The target is the RNA binding protein YcfA, of the HicA-like mRNA interferase family: MPNPFPSLKAKQMLAVLLSLGYEERARRGSHRKLVCEGRPPLTFAFHDGVSLAPGVVKDILVKQVGLDIEEALKVVRGDD

The starting binder is an antibody Fv, numbered sequentially along each chain: VH: QVQLVQSGAEVKKPGSSVKVSCKASGYTSNIRIISWVRQAPGQGLEWIGGILSVLDKTNYNAKFQGRVTITVDKSTTTAYMELSSLRSEDTAVYFCARYPILGGDKPKGVWGQGTTVTVSS VL: DIQMTQSPSSLSASVGDRVTITCKASQSVIYGLAWYQQKPGKAPKFLIYAADMLLSGVPDRFSGSGSGTDFTLTISSLQPEDFATYFCQQFVRHPWTFGQGTKLEIK

Predicted starting complex, target first:
């Protein structure tokens, strides 16, 4: 388990990505294409009521968004 | 708790520039996502732009692009918004806001107290 | 640009009333909607994030609902300190845009 990352609901993860400057450009069913200038686009599967495991949250922020682990943790933590 | 403290009120002539500061203070001074919003007298809220300091990514409302620059000084935990070529319609209260980051049960966000900028001849 | 339209523009209500304010987006914003409270002469305060997530320190009489284009802010039992103007805001697409505001007056 990637111990320091929280589980997030899909809507929480989406809100984080939007807050990071991603914009929704396309939607295919539950899949949403999010874009941010200067970064590769990502596809996010949104299913109402679904929680994302900590490993999935980490993968999105570190691998897909491209944050360092410390930066990614700062993004998903509440008040420091 | 995080607080955002903005610089004091300014009176400016048309054609000049203004630079508003927004310092994060308290025992937690991370300024990860800072947005700038203004409110003209008796009017609603207008997004100017924002900065995600961890990615050095700045986004501007196209209405202000070319006249606005948003920066962060990480060593002083201070964000800045500079608006140039001021006009009377730029008279407003300018706010910085740290958007909530989702972790734990309830997210937190905070707004600065506002900085009044008056542009008059 | 995504236009955000609030209803009503103003209303008067009594302490204890249940109050609802609606916000309609000109195109889908999914759950990318926030609600703010602003008292005269003060900075706005965050109330609701991601359509229905209460911010820390916000009383539980406030709730948000909706998705897509139609959103509602509800105050279940109005208190004297709830006199304020309420704004919705989308953060799905740049520029981020606000509703025109709803002024709530306590009778």
């Amino acid at each position: 388990m990637p111990n320091p990352f929280p589980s997030l609901k899909a809507k929480q993860m989406l809100a984080v990505l939007l807050s990071l400057g991603y914009e929704e450009r396309a939607r295919r069913g539950s899949h949403r294409k999010l874009v941010c200038e200067g970064r590769p686009p990502l596809t996010f599967a949104f299913h109402d009521g679904v929680s994302l495991a900590p490993g999935v949250v980490k993968d999105i922020l570190v691998k897909q968004v491209g944050l360092d682990i410390e930066e990614a943790l700062k993004v998903v933590r509440g008040d420091d | 708790q995080v607080q955002l403290v903005q610089s004091g009120a300014e009176v400016k002539k048309p054609g000049s520039s203004v630079k508003v500061s927004c310092k994060a203070s308290g025992y937690t001074s991370n300024i990860r996502i800072i947005s700038w919003v203004r409110q003209a007298p008796g009017q609603g809220l207008e997004w100017i732009g924002g900065i995600l300091s961890v990615l050095d990514k700045t986004n501007y409302n196209a209405k202000f692009q070319g006249r606005v620059t948003i920066t962060v000084d990480k060593s002083t935990t201070t964000a800045y918004m500079e608006l140039s070529s001021l006009r009377s319609e730029d008279t407003a209260v300018y706010f910085c806001a740290r958007y909530p980051i989702l972790g734990g049960d309830k997210p937190k966000g905070v707004w600065g107290q506002g900085t009044t900028v008056t542009v008059s001849s | 640009d995504i236009q955000m339209t609030q209803s009503p523009s103003s209303l008067s209500a009594s302490v204890g009333d249940r109050v609802t304010i609606t916000c309609k987006a000109s195109q889908s914003v999914i759950y990318g909607l926030a609600w703010y409270q602003q008292k005269p002469g003060k900075a706005p305060k965050f109330l609701i994030y991601a359509a229905d997530m209460l911010l820390s320190g916000v009383p539980d009489r406030f709730s948000g609902s909706g998705s897509g284009t139609d959103f509602t802010l509800t105050i279940s039992s109005l208190q004297p300190e709830d006199f304020a103007t309420y704004f919705c805001q989308q953060f799905v697409r740049h520029p981020w845009t606000f509703g025109q505001g709803t002024k709530l007056e306590i009778k």

All structures and binding changes described here are computational predictions, not experimental observations.

Do heavy Arg32→Glu and light His94→Val make a better binder? The arginine rests against target Lys74 and hydrogen-bonds to its backbone, while the histidine touches target Gly21 and hydrogen-bonds to Glu23. No, predicted binding is about the same, so the starting design remains the template, the best design so far. The glutamate still touches Lys74, and the valine keeps a backbone hydrogen bond to Glu23, suggesting that the lost side-chain bonds are dispensable.

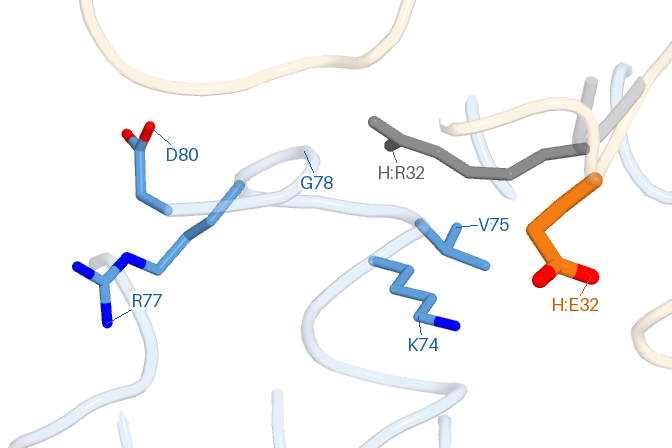
Heavy Arg32→Glu is shown near target Lys74 and Val75, with the old side chain gray, the new one orange and target residues blue. In every panel, a dashed line is a polar contact in that particular model; the text follows the consensus of the predictions, so the two can differ.

Does light Ala50→Trp, at a CDR-L2 position that just grazes target Lys11 and Ala15, undermine what the template does well? Yes, predicted binding is far worse, and the alanine stays. The mutant cannot be placed reliably on the target, but a plausible reason is that tryptophan has no room so close to this helix.

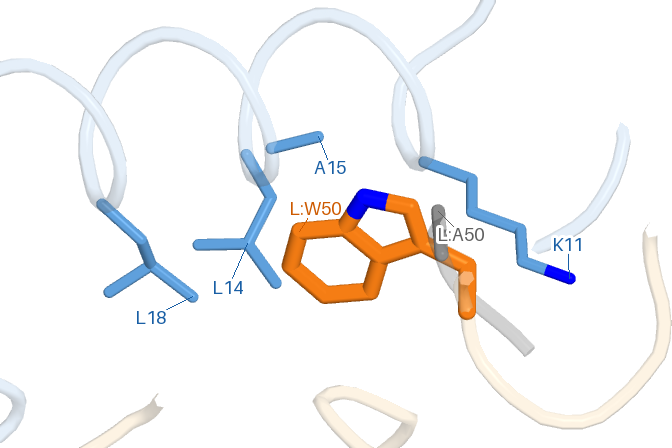
Light Ala50→Trp is shown with target Lys11, Leu14, Ala15 and Leu18.

Would light His94→Thr, replacing the CDR-L3 ring that lies against target Gly21 and Glu23, give a stronger or a weaker candidate? Neither: it is modelled as equivalent and is not kept. Threonine loses the packing but preserves the backbone and side-chain hydrogen bonds to Glu23, so the ring seems to add little.

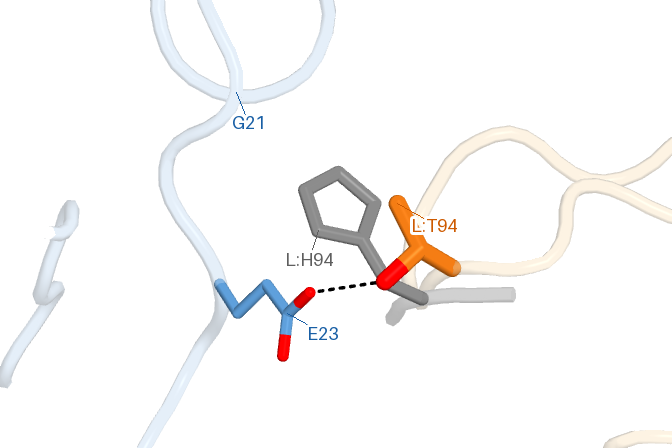
Light His94→Thr is shown with target Gly21 and Glu23.

Heavy Leu55, in CDR-H2, leans on target Arg39 and Leu67. Does Leu55→His improve recognition? No, predicted recognition is unaffected, and the template stands. Histidine keeps the Arg39 contact but loses Leu67, while heavy Arg32 trades target Lys74 for a salt bridge with Glu71. The gains and losses may simply cancel.

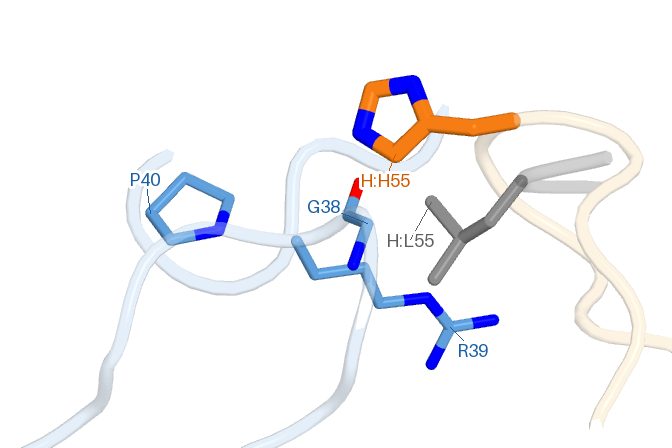
Heavy Leu55→His is shown near target Gly38, Arg39 and Pro40, with the old binder laid onto the new pose.

Do light Val92→Lys and Trp96→Tyr favour or disfavour binding? In CDR-L3, the valine brushes target Leu18 and the Tyr22 to Glu24 stretch, and the tryptophan brushes Leu18 and Ser19. The pair is predicted to disfavour binding and is dropped. With no dependable structure for this mutant, contacts cannot explain the loss, and neither substitution can be blamed alone.

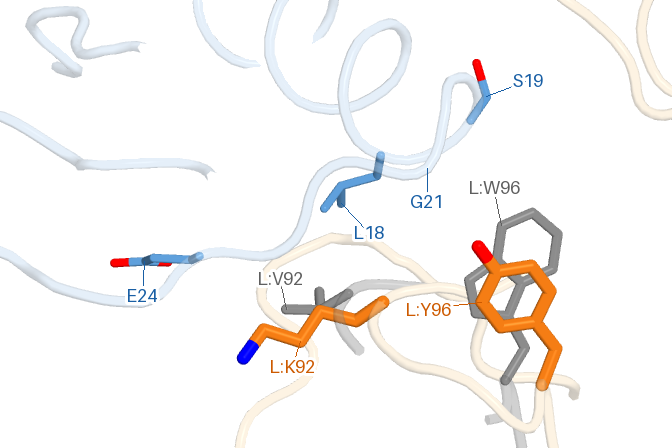
Light Val92→Lys and Trp96→Tyr are shown with target Leu18, Ser19, Gly21 and Glu24.

Light Asp52, in CDR-L2, forms a salt bridge with target Lys11. Does Asp52→Trp make a better binder? No, the prediction is no different, and the aspartate stays. Tryptophan lies against Lys11, and heavy Arg98 loses its salt bridge to target Asp79. Lysine has a long hydrocarbon stem, so packing along it may make up for the lost charge pairing.

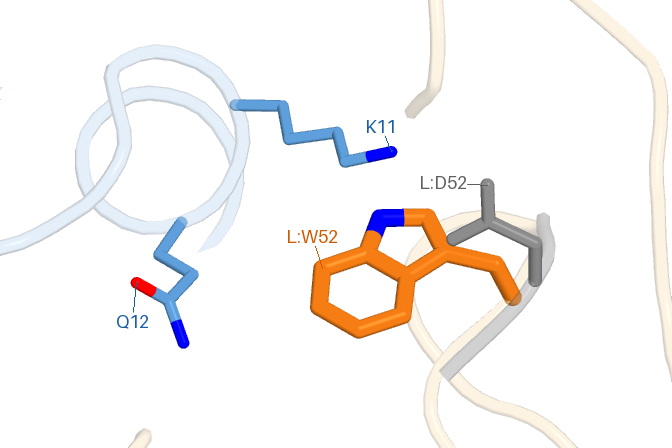
Light Asp52→Trp is shown with target Lys11 and Gln12.

Does heavy Leu55→Glu, replacing the leucine against target Arg39 and Leu67, undermine the template? No, it keeps pace in the predictions, though it is not adopted. Glutamate forms a salt bridge with Arg39, but the Leu67 contact goes, as does the bridge from heavy Lys57 to target Glu37. This looks like an even exchange.

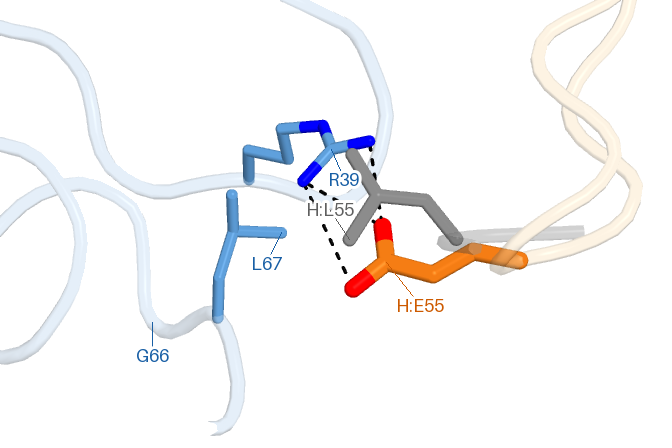
Heavy Leu55→Glu is shown with target Arg39, Gly66 and Leu67.

Light Arg93, in CDR-L3, hydrogen-bonds to the backbone of target Glu24 and sits near the like charge of target Arg25. Would Arg93→Gln give a stronger or a weaker candidate? Neither: computed binding is equivalent, and the template is unchanged. Glutamine keeps the hydrogen bond without the charge, which suggests that any repulsion costs little.

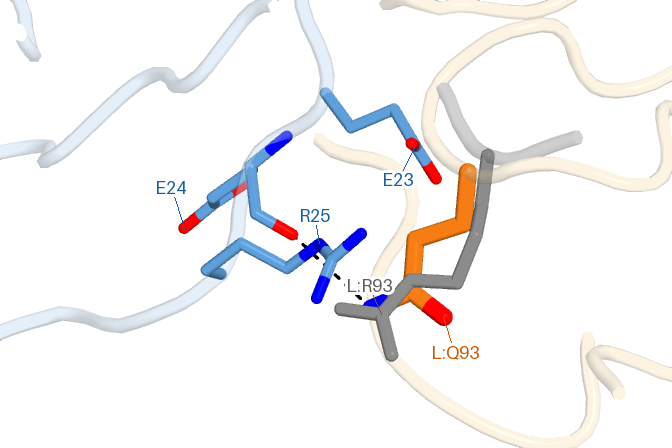
Light Arg93→Gln is shown with target Glu23, Glu24 and Arg25.

Do heavy Arg32→Leu and light Val92→Asn improve recognition? The CDR-H1 arginine touches and hydrogen-bonds to target Lys74, while the valine skims target Leu18 and Tyr22 to Glu24. Yes, predicted recognition improves, and this mutant becomes the template. The leucine makes no lasting target contact, the asparagine skims the same residues as the valine, and heavy Ser29 now meets Lys74. These contacts do not clearly explain the gain, and the credit belongs to the pair, since neither substitution is tested alone.

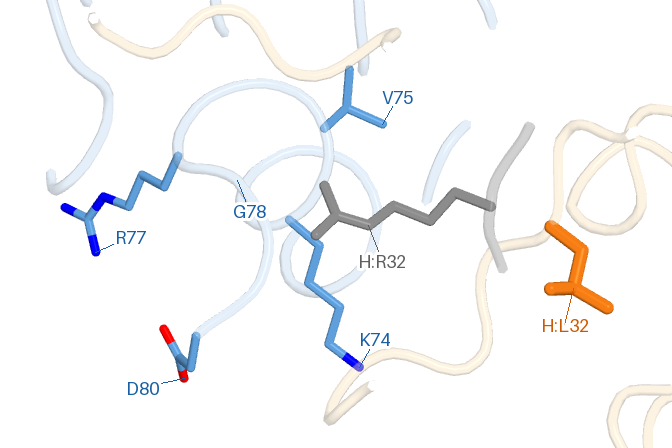
Heavy Arg32→Leu is shown near target Lys74, Val75 and Arg77.

Do light Gly32→Leu and Phe91→Val favour or disfavour binding? The CDR-L1 glycine hardly reaches target Leu18, while the CDR-L3 phenylalanine sits against it. Together they disfavour binding in the model and are discarded. The new leucine contacts target Ala15 and Leu18, but the valine has no stable partner. Bulk at position 32 may be a poor replacement for the aromatic ring, although either substitution could be responsible.

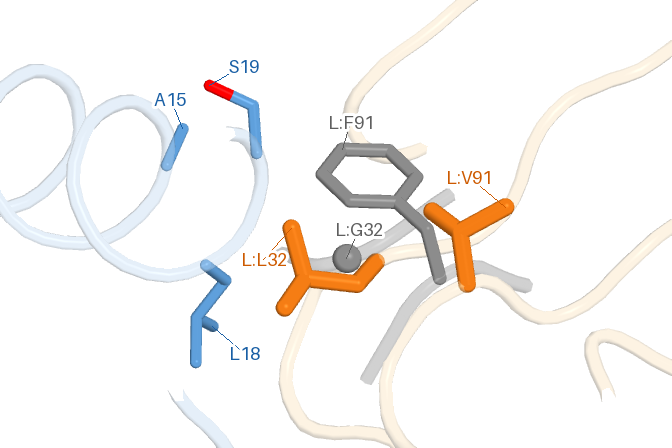
Light Gly32→Leu and Phe91→Val are shown with target Ala15, Leu18 and Ser19.

Heavy Leu52, in CDR-H2, presses against target Leu20. Does Leu52→Ala make a better binder? Yes, it is predicted to be far better, and it becomes the template. Alanine still reaches Leu20, and light Trp96 now settles against target Ser19. Heavy Ser29 loses target Lys74, and heavy Lys57 loses its salt bridge to target Glu37. The smaller side chain probably relieves crowding and lets the target helix seat more comfortably. A hydrophobic residue can have suitable chemistry and still be too large.

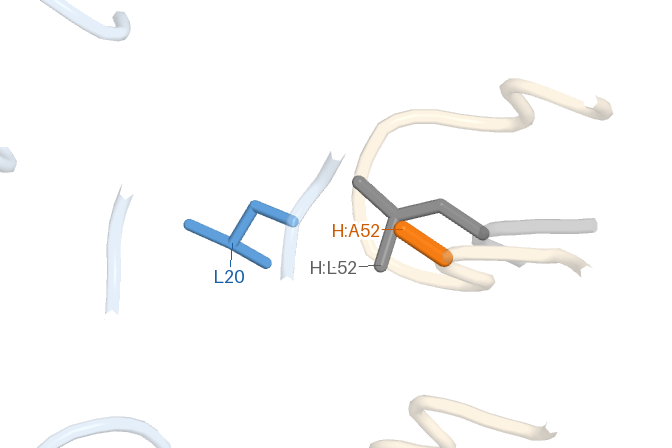
Heavy Leu52→Ala is shown with target Leu20.

Does heavy Ile33→Pro, at a CDR-H1 position touching target Ser19 and Leu20, undermine the template? No, it is expected to keep pace, and the isoleucine stays. Proline covers the same residues, so a compact nonpolar side chain seems sufficient. Changes elsewhere may offset each other: heavy Lys57 regains its salt bridge, for example, while light Tyr49 loses its hydrogen bond to Ser19.

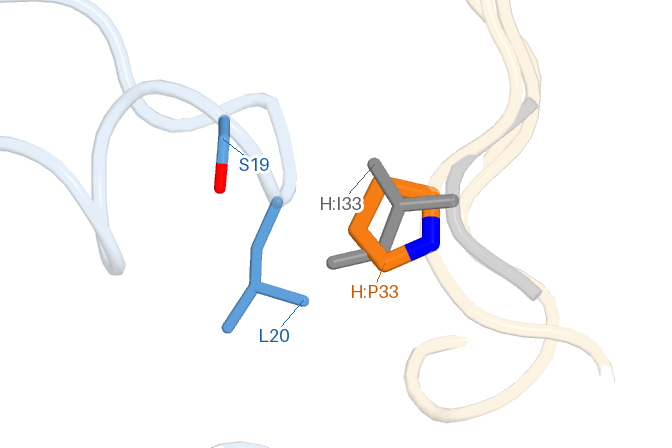
Heavy Ile33→Pro is shown with target Ser19 and Leu20.

Light Tyr31, in CDR-L1, lies against target Lys11 and Phe46 and hydrogen-bonds to Asp48. Would Tyr31→Asp give a stronger or a weaker candidate? Neither: it seems equivalent in the model and is not carried forward. Aspartate retains only the Lys11 contact. Its negative charge near the lysine might compensate for the missing ring, although no salt bridge appears.

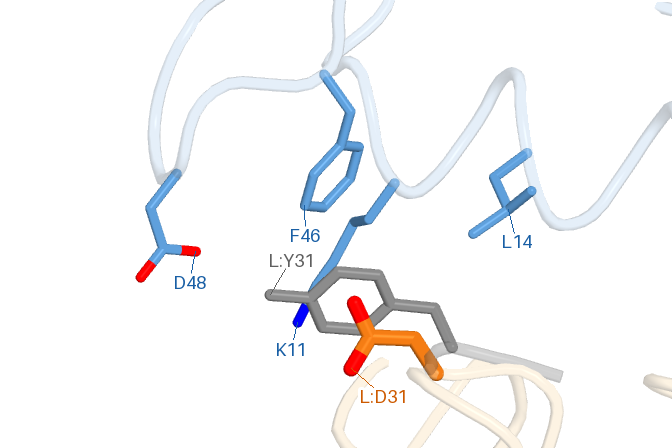
Light Tyr31→Asp is shown with target Lys11, Leu14, Phe46 and Asp48.

Does light Ile30→Ser, replacing a CDR-L1 side chain that touches target Leu14, Glu24 and Arg32, improve recognition? Yes, computed recognition improves, and this mutant becomes the template. Serine exchanges that packing for a hydrogen bond to target Arg32. Light Arg93 also gains contact with target Glu23, and light His94 gains a hydrogen bond to it. A small polar group probably suits this largely charged patch better than a branched hydrocarbon does.

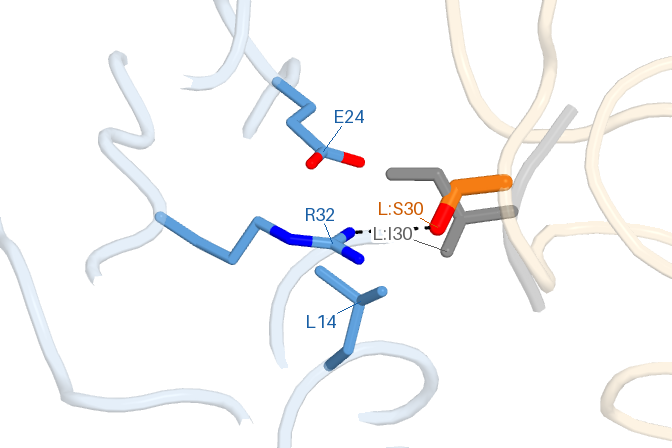
Light Ile30→Ser is shown with target Leu14, Glu24 and Arg32.

Heavy Thr28, in CDR-H1, makes only glancing contact with target Lys74 and Asp79. Does Thr28→Trp favour or disfavour binding? It is predicted to do neither, so the threonine stays. Tryptophan merely grazes target Glu71, and heavy Tyr27 loses contact with Asp79. Extra bulk at this edge apparently finds nothing to fill.

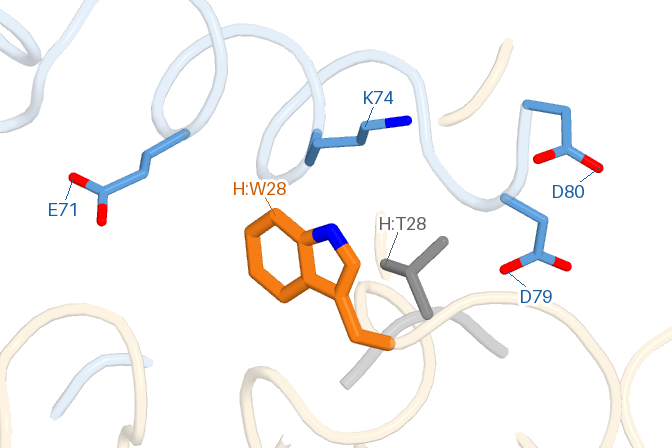
Heavy Thr28→Trp is shown with target Glu71, Lys74, Asp79 and Asp80.

Does heavy Leu102→Met, at a CDR-H3 position that lightly touches target Val75 to Gly78, make a better binder? No, modelled binding is about the same, and the leucine stays. Methionine reaches target Leu8 and Val76, and its backbone hydrogen-bonds to that of Arg77. The added contacts bring no evident benefit, perhaps because holding a flexible side chain in place has its own cost.

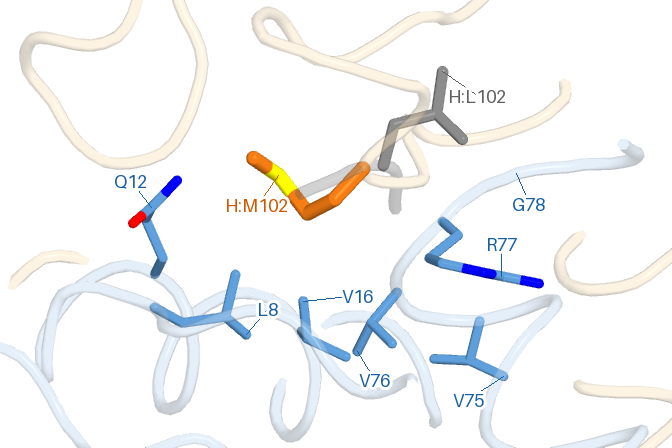
Heavy Leu102→Met is shown near target Leu8, Val76 and Arg77.

The best design overall carries heavy Arg32→Leu and Leu52→Ala with light Ile30→Ser and Val92→Asn, and is predicted to bind far better than the start: VH: QVQLVQSGAEVKKPGSSVKVSCKASGYTSNILIISWVRQAPGQGLEWIGGIASVLDKTNYNAKFQGRVTITVDKSTTTAYMELSSLRSEDTAVYFCARYPILGGDKPKGVWGQGTTVTVSS VL: DIQMTQSPSSLSASVGDRVTITCKASQSVSYGLAWYQQKPGKAPKFLIYAADMLLSGVPDRFSGSGSGTDFTLTISSLQPEDFATYFCQQFNRHPWTFGQGTKLEIK

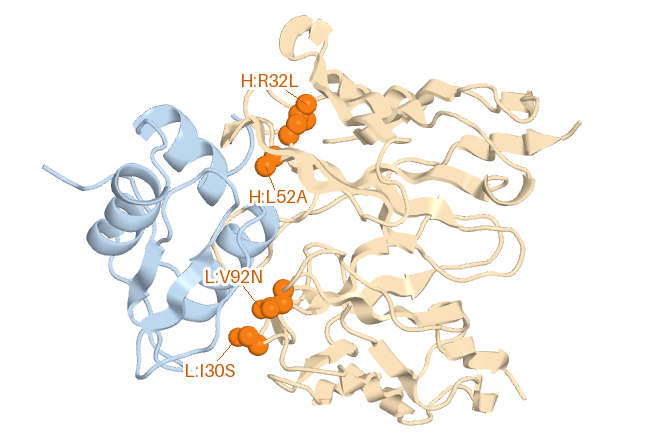
The final complex is shown with the target pale blue, the binder pale orange and the side chains that differ from the start as orange spheres.

What, then, does this target want from a binder? The predictions favour a close but uncrowded fit along the target helix from Lys11 to Leu20. Heavy Ile33 and Ala52 meet Leu20 with nonpolar side chains, and the small residue at heavy 52 gives the largest predicted gain. The aromatic light Tyr49, Phe91 and Trp96 between them cover target Ala15, Leu18 and Ser19.

Beside the helix, the predictions favour hydrogen-bonding partners: light Ser30 for target Arg32, light Asn92 and Arg93 for target Glu24, and light His94 for target Glu23. The Asn92 bond is present in the final model, though that residue's benefit is seen only together with heavy Leu32. Salt bridges from light Asp52 to target Lys11 and from heavy Arg98 to target Asp79 also remain, but appear replaceable.

Heavy 28, 33, 55 and 102 and light 31, 52, 93 and 94 accept the alternatives tried with no predicted gain, even when new contacts form. The predictions argue against a bulky residue like tryptophan at light 50, against light Lys92 with Tyr96, and against light Leu32 with Val91. All of these face the same helix, where the favoured pattern is small side chains in the tight spots with the aromatic ones left in place around them.